Ranking minibinder variants against a chemotaxis transducer protein

The target is the Type IV pili methyl-accepting chemotaxis transducer N-terminal domain-containing protein.

Target sequence: MRYTSFLASVFLTGAFLSAHGALHAQSLFEDTNERSIIQNTGVANRLTVAQVLLSLTQVMPAAACHLHNQVNTDDAIDFLGTSERQVDELLDVLLQGDIFWGVETPETRRKTIAEIEELRAAWTPVQQAARQLLDAPTDQEAAFILTRSGDELRERTYQLVTTLDAEYSSSAEILARDVMFIQLSGRLVTLNQQMALQACLLWSEGMDQTIAEDLKRTIQAYSGSLNALTNGLPQMSILPPQTPGIADKLEEIGKIWMRNEPLLRLVAADEEISEQQRFELYYNLIDEKVVLLDLLYIYQDHSKLAH

Starting binder sequence: MKLSQELKKGAFRAVRLAYESPKGEPLDRLEEGLEKVLEEHPDEGADPEVVEGLFRYAEILFFA

A model of the two together, with the target as the first chain:
Amino acid sequence: MRYTSFLASVFLTGAFLSAHGALHAQSLFEDTNERSIIQNTGVANRLTVAQVLLSLTQVMPAAACHLHNQVNTDDAIDFLGTSERQVDELLDVLLQGDIFWGVETPETRRKTIAEIEELRAAWTPVQQAARQLLDAPTDQEAAFILTRSGDELRERTYQLVTTLDAEYSSSAEILARDVMFIQLSGRLVTLNQQMALQACLLWSEGMDQTIAEDLKRTIQAYSGSLNALTNGLPQMSILPPQTPGIADKLEEIGKIWMRNEPLLRLVAADEEISEQQRFELYYNLIDEKVVLLDLLYIYQDHSKLAH
Amino acid sequence: MKLSQELKKGAFRAVRLAYESPKGEPLDRLEEGLEKVLEEHPDEGADPEVVEGLFRYAEILFFA
């Protein structure tokens, strides 16, 4: 992400360098340059990309459900359209490397290459269904394929993430605690959208006790992981926030969560929420996702500090 | 990020269109889209912190 973030920041910041954006972009550039010179093949970036890919297993079906049920369709269209293309981009990054994503080397292990290609094949029919649903939001077959794909794709993508973690976490480029921060913050992104999917399935398909129970578990997993990052969990060697920037981001996430959690618990309890509340819930979960991704990138960058 | 809901929606739409564009470089298309968003909101777009926040928000979405 260093080179990619720098180029994107400089390129986009170049549009308003006559303003104040130049100072922020230069700070990001300078923070990553010196530390990456030593021996950087982009391990943190690769593990981060894997987490983002895992989150797309929930982003895409959640967007499909919302689009099909006409809840906040503007955001649903944008997420569905973006995520189906991002899957290919991220798989290419993991396979070939990509300087914009900061993944400096291609993948060379045959097992890992095979897992990436098998996952690409599993994604292909889901991506095609996404394009069909964008063209015709009432397409029931496309919606069914998309909304039912989340659990299987999550499990297969999690297997790839586990393979990559095992392959790259012993690298001298990254500390075990920093792998854990990337994993936990990435988990929050995935759980955020898993709850968006589960809530949408409950109001669109009527009460299903299995999905309601899963939503309750997902809420608890999210709350537990957020609490562990926010307050630390010494029994698991999880440190409390190591910088004011991390602490501030976690506080922002917590404030959004205070708005989202009550509505999610009502849905899990099979209680009616209004059409406006359904709209706002998806909107606020997306807003939280953006802040969570920012946190994930903060942990990625923090992992590159000299030890 | 101190962005209005309308600017956030505009940024997200610009990111989607950049990914879908068959012409030009996606990052150039994203920048063009964000400039349009700012033109549609001239009072907010006059604030440099809003402009920086919009581009940062879009950058996060684009690389996520």

All structures and binding effects here are predictions from modelled interfaces, not measurements.

1. How does changing Q to I at position 5 and R to W at position 16 affect the binder's recognition of the target? Prediction: Recognition suffers. In helix 1 of the starting binder, Q5 rests against target Y283, while R16 lies along target I77, D78 and G81 and forms a salt bridge with D78. The variant has no reliable modelled placement. Trading a charge pair for a bulky ring may hurt, but neither substitution is tested alone. The starting binder remains the working design.

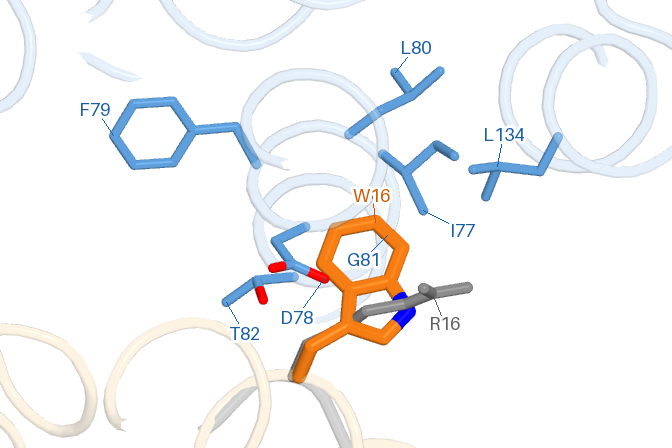
R to W at binder position 16, overlaid on the earlier pose near target I77, D78 and G81, with the old side chain gray, the new one orange and target residues blue. These views use one predicted model apiece and draw its polar contacts as dashes; a bond that most other predictions lack is treated as absent in the text.

2. Does changing P to Q at position 42 and F to R at position 63 improve or worsen binding? Prediction: It improves binding greatly. Binder position 42, in helix 3, makes no lasting target contact either way. In helix 4, F63 lies against target T4 and W101, whereas R63 lies against F100, W101 and Y297, keeping the backbone hydrogen bond to Y297. The binder shifts, adding contacts from its K8, F62 and A64 to target D287, F100 and K289, respectively. Arginine's flat, positive tip plausibly suits the aromatic cluster, though either substitution could contribute. Both enter the working design.

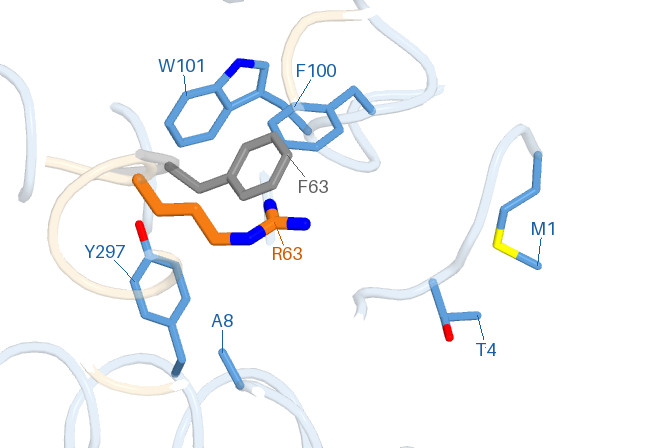
F to R at binder position 63, with target T4, F100, W101 and Y297.

3. Does the variant with E to G at position 20 bind more tightly than the working design? Prediction: No, far less tightly. Binder E20, in helix 1, only grazes target R85, and the variant cannot be placed with confidence. So light a contact hardly explains the loss. Glycine may loosen the helix as well as remove a charge complementary to R85. E20 stays.

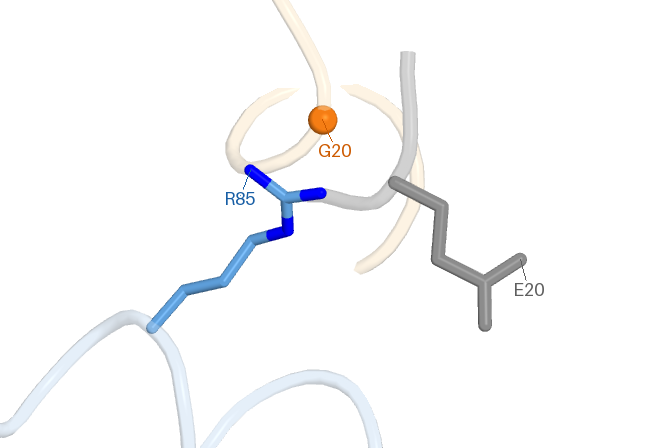
E to G at binder position 20, with target R85.

4. Good or bad for binding: I to H at position 60 with F to D at position 62? Prediction: Very bad. In binder helix 4, I60 nestles against target V290, L293 and D294, while F62 touches target F100 and makes a backbone hydrogen bond to Q86. No dependable pose emerges for the variant. Polar replacements probably suit these largely hydrophobic contacts poorly, though their effects cannot be separated. Neither is kept.

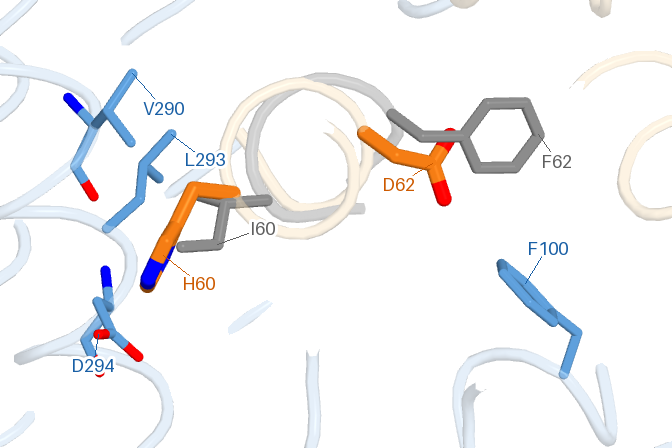
I to H at binder position 60 and F to D at position 62, overlaid on the earlier pose with target F100, V290, L293 and D294.

5. What happens to binding with K to Y at position 8 and V to Q at position 15? Prediction: Binding decreases sharply. In binder helix 1, K8 lies against target D287 and forms a salt bridge with it, while V15 just brushes target T82. The variant's placement is uncertain. Tyrosine cannot replace the positive charge, and glutamine may fit poorly where a small hydrophobic residue sits, so either could be responsible. The working design is unchanged.

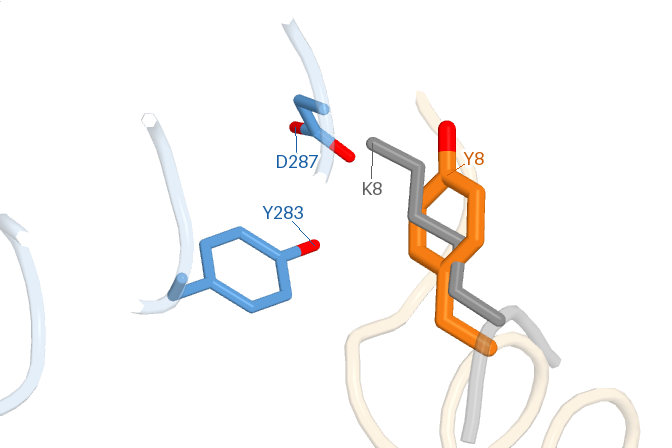
K to Y at binder position 8, overlaid on the earlier pose with target Y283 and D287.

6. Do E to D at position 52 and A to L at position 64 leave the target more firmly bound? Prediction: No, much less firmly. Binder E52, in helix 4, has no consistent target partner. The terminal A64 tucks against target V52 and makes a backbone hydrogen bond to K289. Leucine may be too large there, but the variant has no trustworthy pose, and aspartate could also weaken the helix. Both substitutions are dropped.

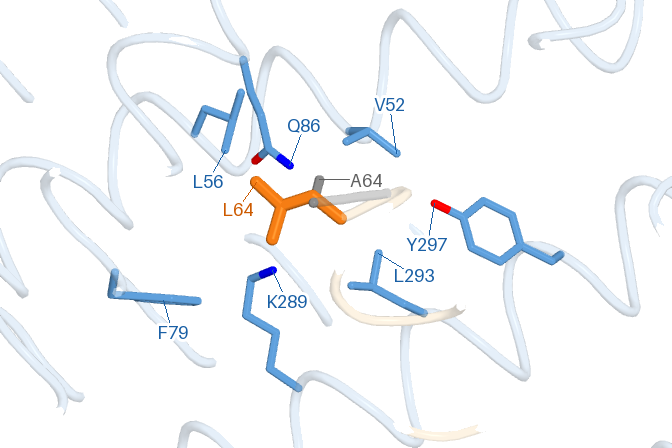
A to L at binder position 64, with target V52, L56, K289 and L293.

7. What does I to M at position 60 do to recognition of the target? Prediction: Recognition improves. Binder M60 keeps isoleucine's contacts with target V290, L293 and D294 and also reaches Y297. Elsewhere, binder P26 meets target F100, and binder K8 loses its packing against target D287. A hydrophobic side chain without isoleucine's branch next to the backbone may sit more comfortably in this helix and against this patch. M60 joins the working design.

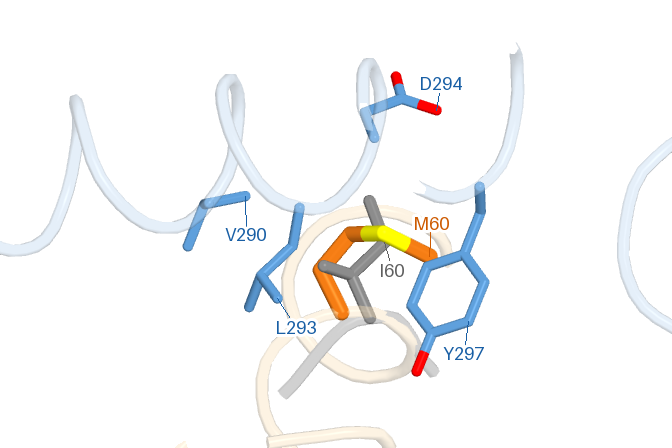
I to M at binder position 60, with target V290, L293, D294 and Y297.

8. Does L to F at position 30 improve or worsen binding? Prediction: It worsens binding greatly. Binder L30, in helix 2, has no stable target contact, whereas F30 reaches target F11. The pose moves, and binder K9 gains a salt bridge to target D78 as binder R13 loses one. Also lost are the contact of binder P26 with target F100 and the backbone hydrogen bond from binder F62 to target Q86. The larger ring seems to gain its contact at the expense of the wider fit. L30 is retained.

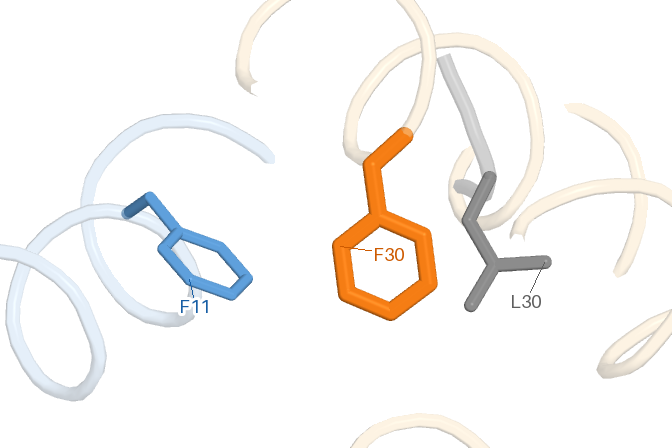
L to F at binder position 30, with target F11.

9. Does the variant with R to A at position 56 bind more tightly than the working design? Prediction: No, far less tightly. Binder R56, in helix 4, forms a salt bridge with target D294, and the alanine variant finds no convincing placement. Alanine has neither the reach nor the charge for that pairing, and this lone substitution suggests that the pairing matters. R56 stays.

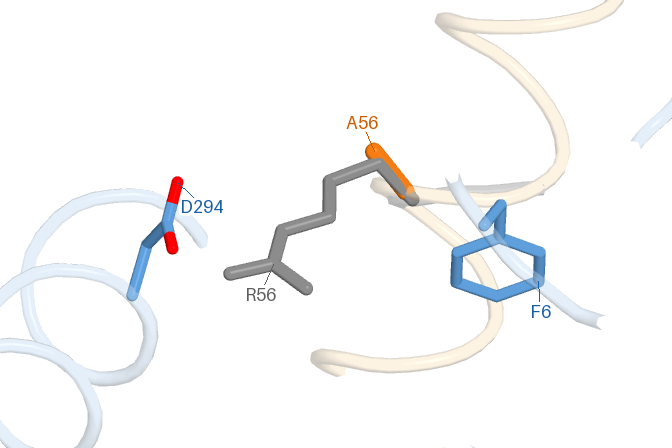
R to A at binder position 56, overlaid on the earlier pose with target F6 and D294.

10. Good or bad for binding: F to P at position 55? Prediction: Very bad. Binder F55 leans on target Y3, while P55 holds no steady contact. The binder shifts, and its K8 gains a hydrogen bond to the backbone of target Y283, but target D78 loses its salt bridge with binder R13 and its packing with binder R16. Besides removing an aromatic contact, proline probably distorts helix 4, since it lacks the backbone hydrogen that helices rely on. F55 is retained.

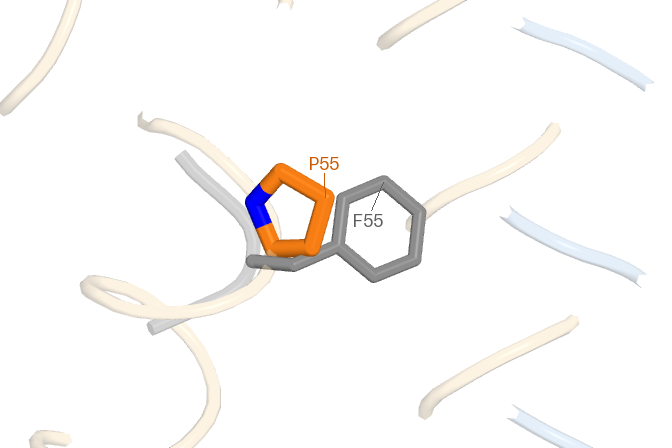
F to P at binder position 55, with the old binder overlaid on the new pose.

11. What happens to binding with M to L at position 60? Prediction: Binding stays about the same. Binder L60 holds target V290, L293 and D294 but misses Y297. Binder K8 gains packing against target D287, as does binder F12 against target D75 and I286, while binder K9 and L61 lose packing against target D74 and F79, respectively. Reaching Y297 from here therefore looks dispensable, or is offset by these adjustments. The working design keeps M60.

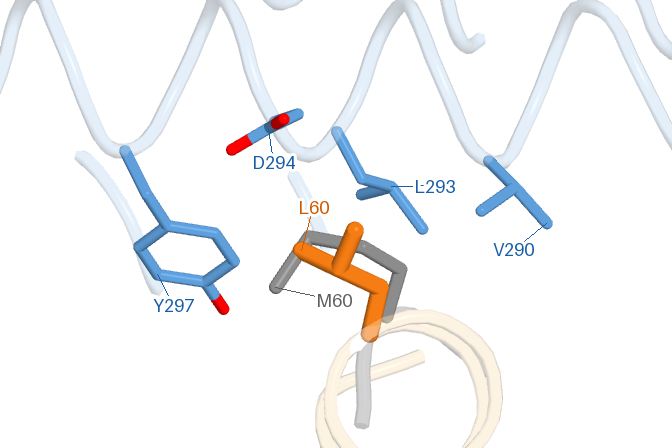
M to L at binder position 60, with target V290, L293, D294 and Y297.

12. Do R to D at position 13 and E to Y at position 20 leave the target more firmly bound? Prediction: No, much less firmly. In binder helix 1, R13 forms a salt bridge with target D78, and E20 rests against target R85. The variant's pose is unresolved. Aspartate would likely repel D78, and tyrosine removes a negative charge beside R85, but each one's share of the loss is unknown. Neither is carried forward.

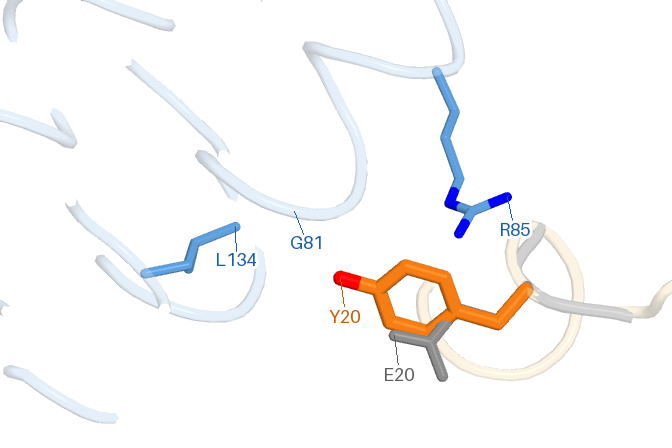
E to Y at binder position 20, overlaid on the earlier pose with target G81, R85 and L134.

13. How does P to R at position 26 affect recognition of the target? Prediction: Recognition improves. In binder helix 2, P26 touches target F100, whereas R26 forms a salt bridge with target E89. Nearby, binder K23 gains salt bridges to target E89 and D98, and binder R13 adds a backbone hydrogen bond to target D78. Positive charge appears to suit this acidic patch, and replacing proline may also help the helix present K23. R26 enters the working design.

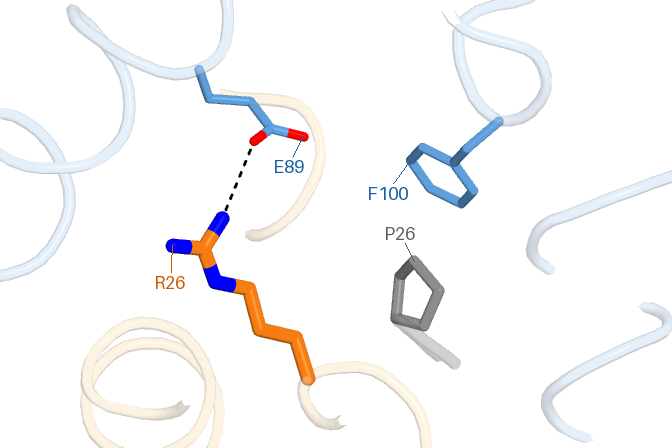
P to R at binder position 26, with target E89 and F100.

14. Does V to Y at position 51 improve or worsen binding? Prediction: Neither; it looks about neutral. Binder V51, in helix 4, has no regular target contact, and Y51 only skims target M1. Binder K9 switches its salt bridge from target D74 to D75 and adds a hydrogen bond to target N72. The ring probably lies too far toward the edge to add much. V51 stays.

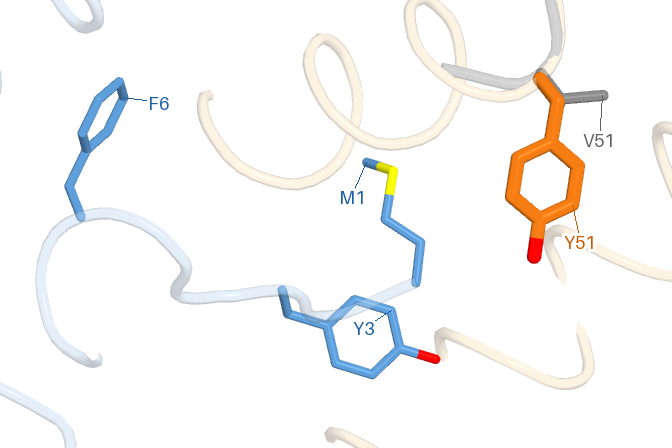
V to Y at binder position 51, with target M1, Y3 and F6.

The best design overall is variant 13, predicted to bind far better than the start. It carries P to R at position 26, P to Q at position 42, I to M at position 60 and F to R at position 63.

Final binder sequence: MKLSQELKKGAFRAVRLAYESPKGERLDRLEEGLEKVLEEHQDEGADPEVVEGLFRYAEMLFRA

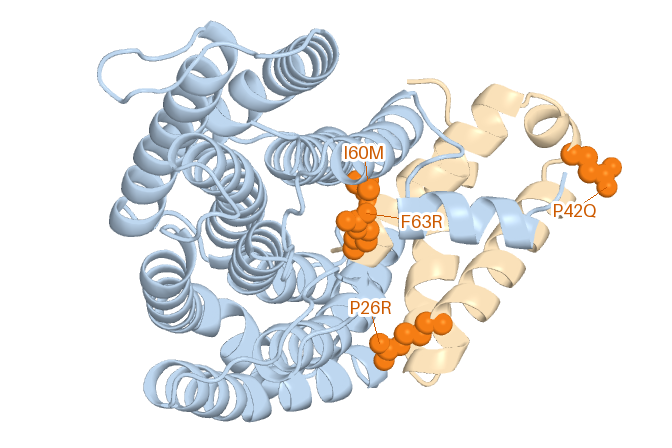
The whole final complex, with the target pale blue, the binder pale orange and side chains that differ from the start as orange spheres.

The predictions favor a binder that meets this target's acidic residues with long, positive side chains. Binder K8 pairs with target D287, K9 and R13 with target D74, K23 with target E89 and D98, R26 with target E89, and R56 with target D294. Of these, R26 and R56 have support from single substitutions.

They also favor close packing along helix 4: methionine or leucine at position 60 against target V290 and L293, aromatic rings at 55 and 62, and a small residue at 64. Arginine at 63 appears to suit target F100, W101 and Y297, though the evidence for positions 62 to 64 comes from paired substitutions. In helix 1, binder F12, R16 and Y19 cover the target stretch from I77 to Q86, and glutamate is preferred at position 20.

The modelled outcomes argue against putting glycine or proline into helices 1 and 4, removing or reversing paired charges, placing polar residues at 60 and 62 together, and adding bulk at 30 or possibly 64.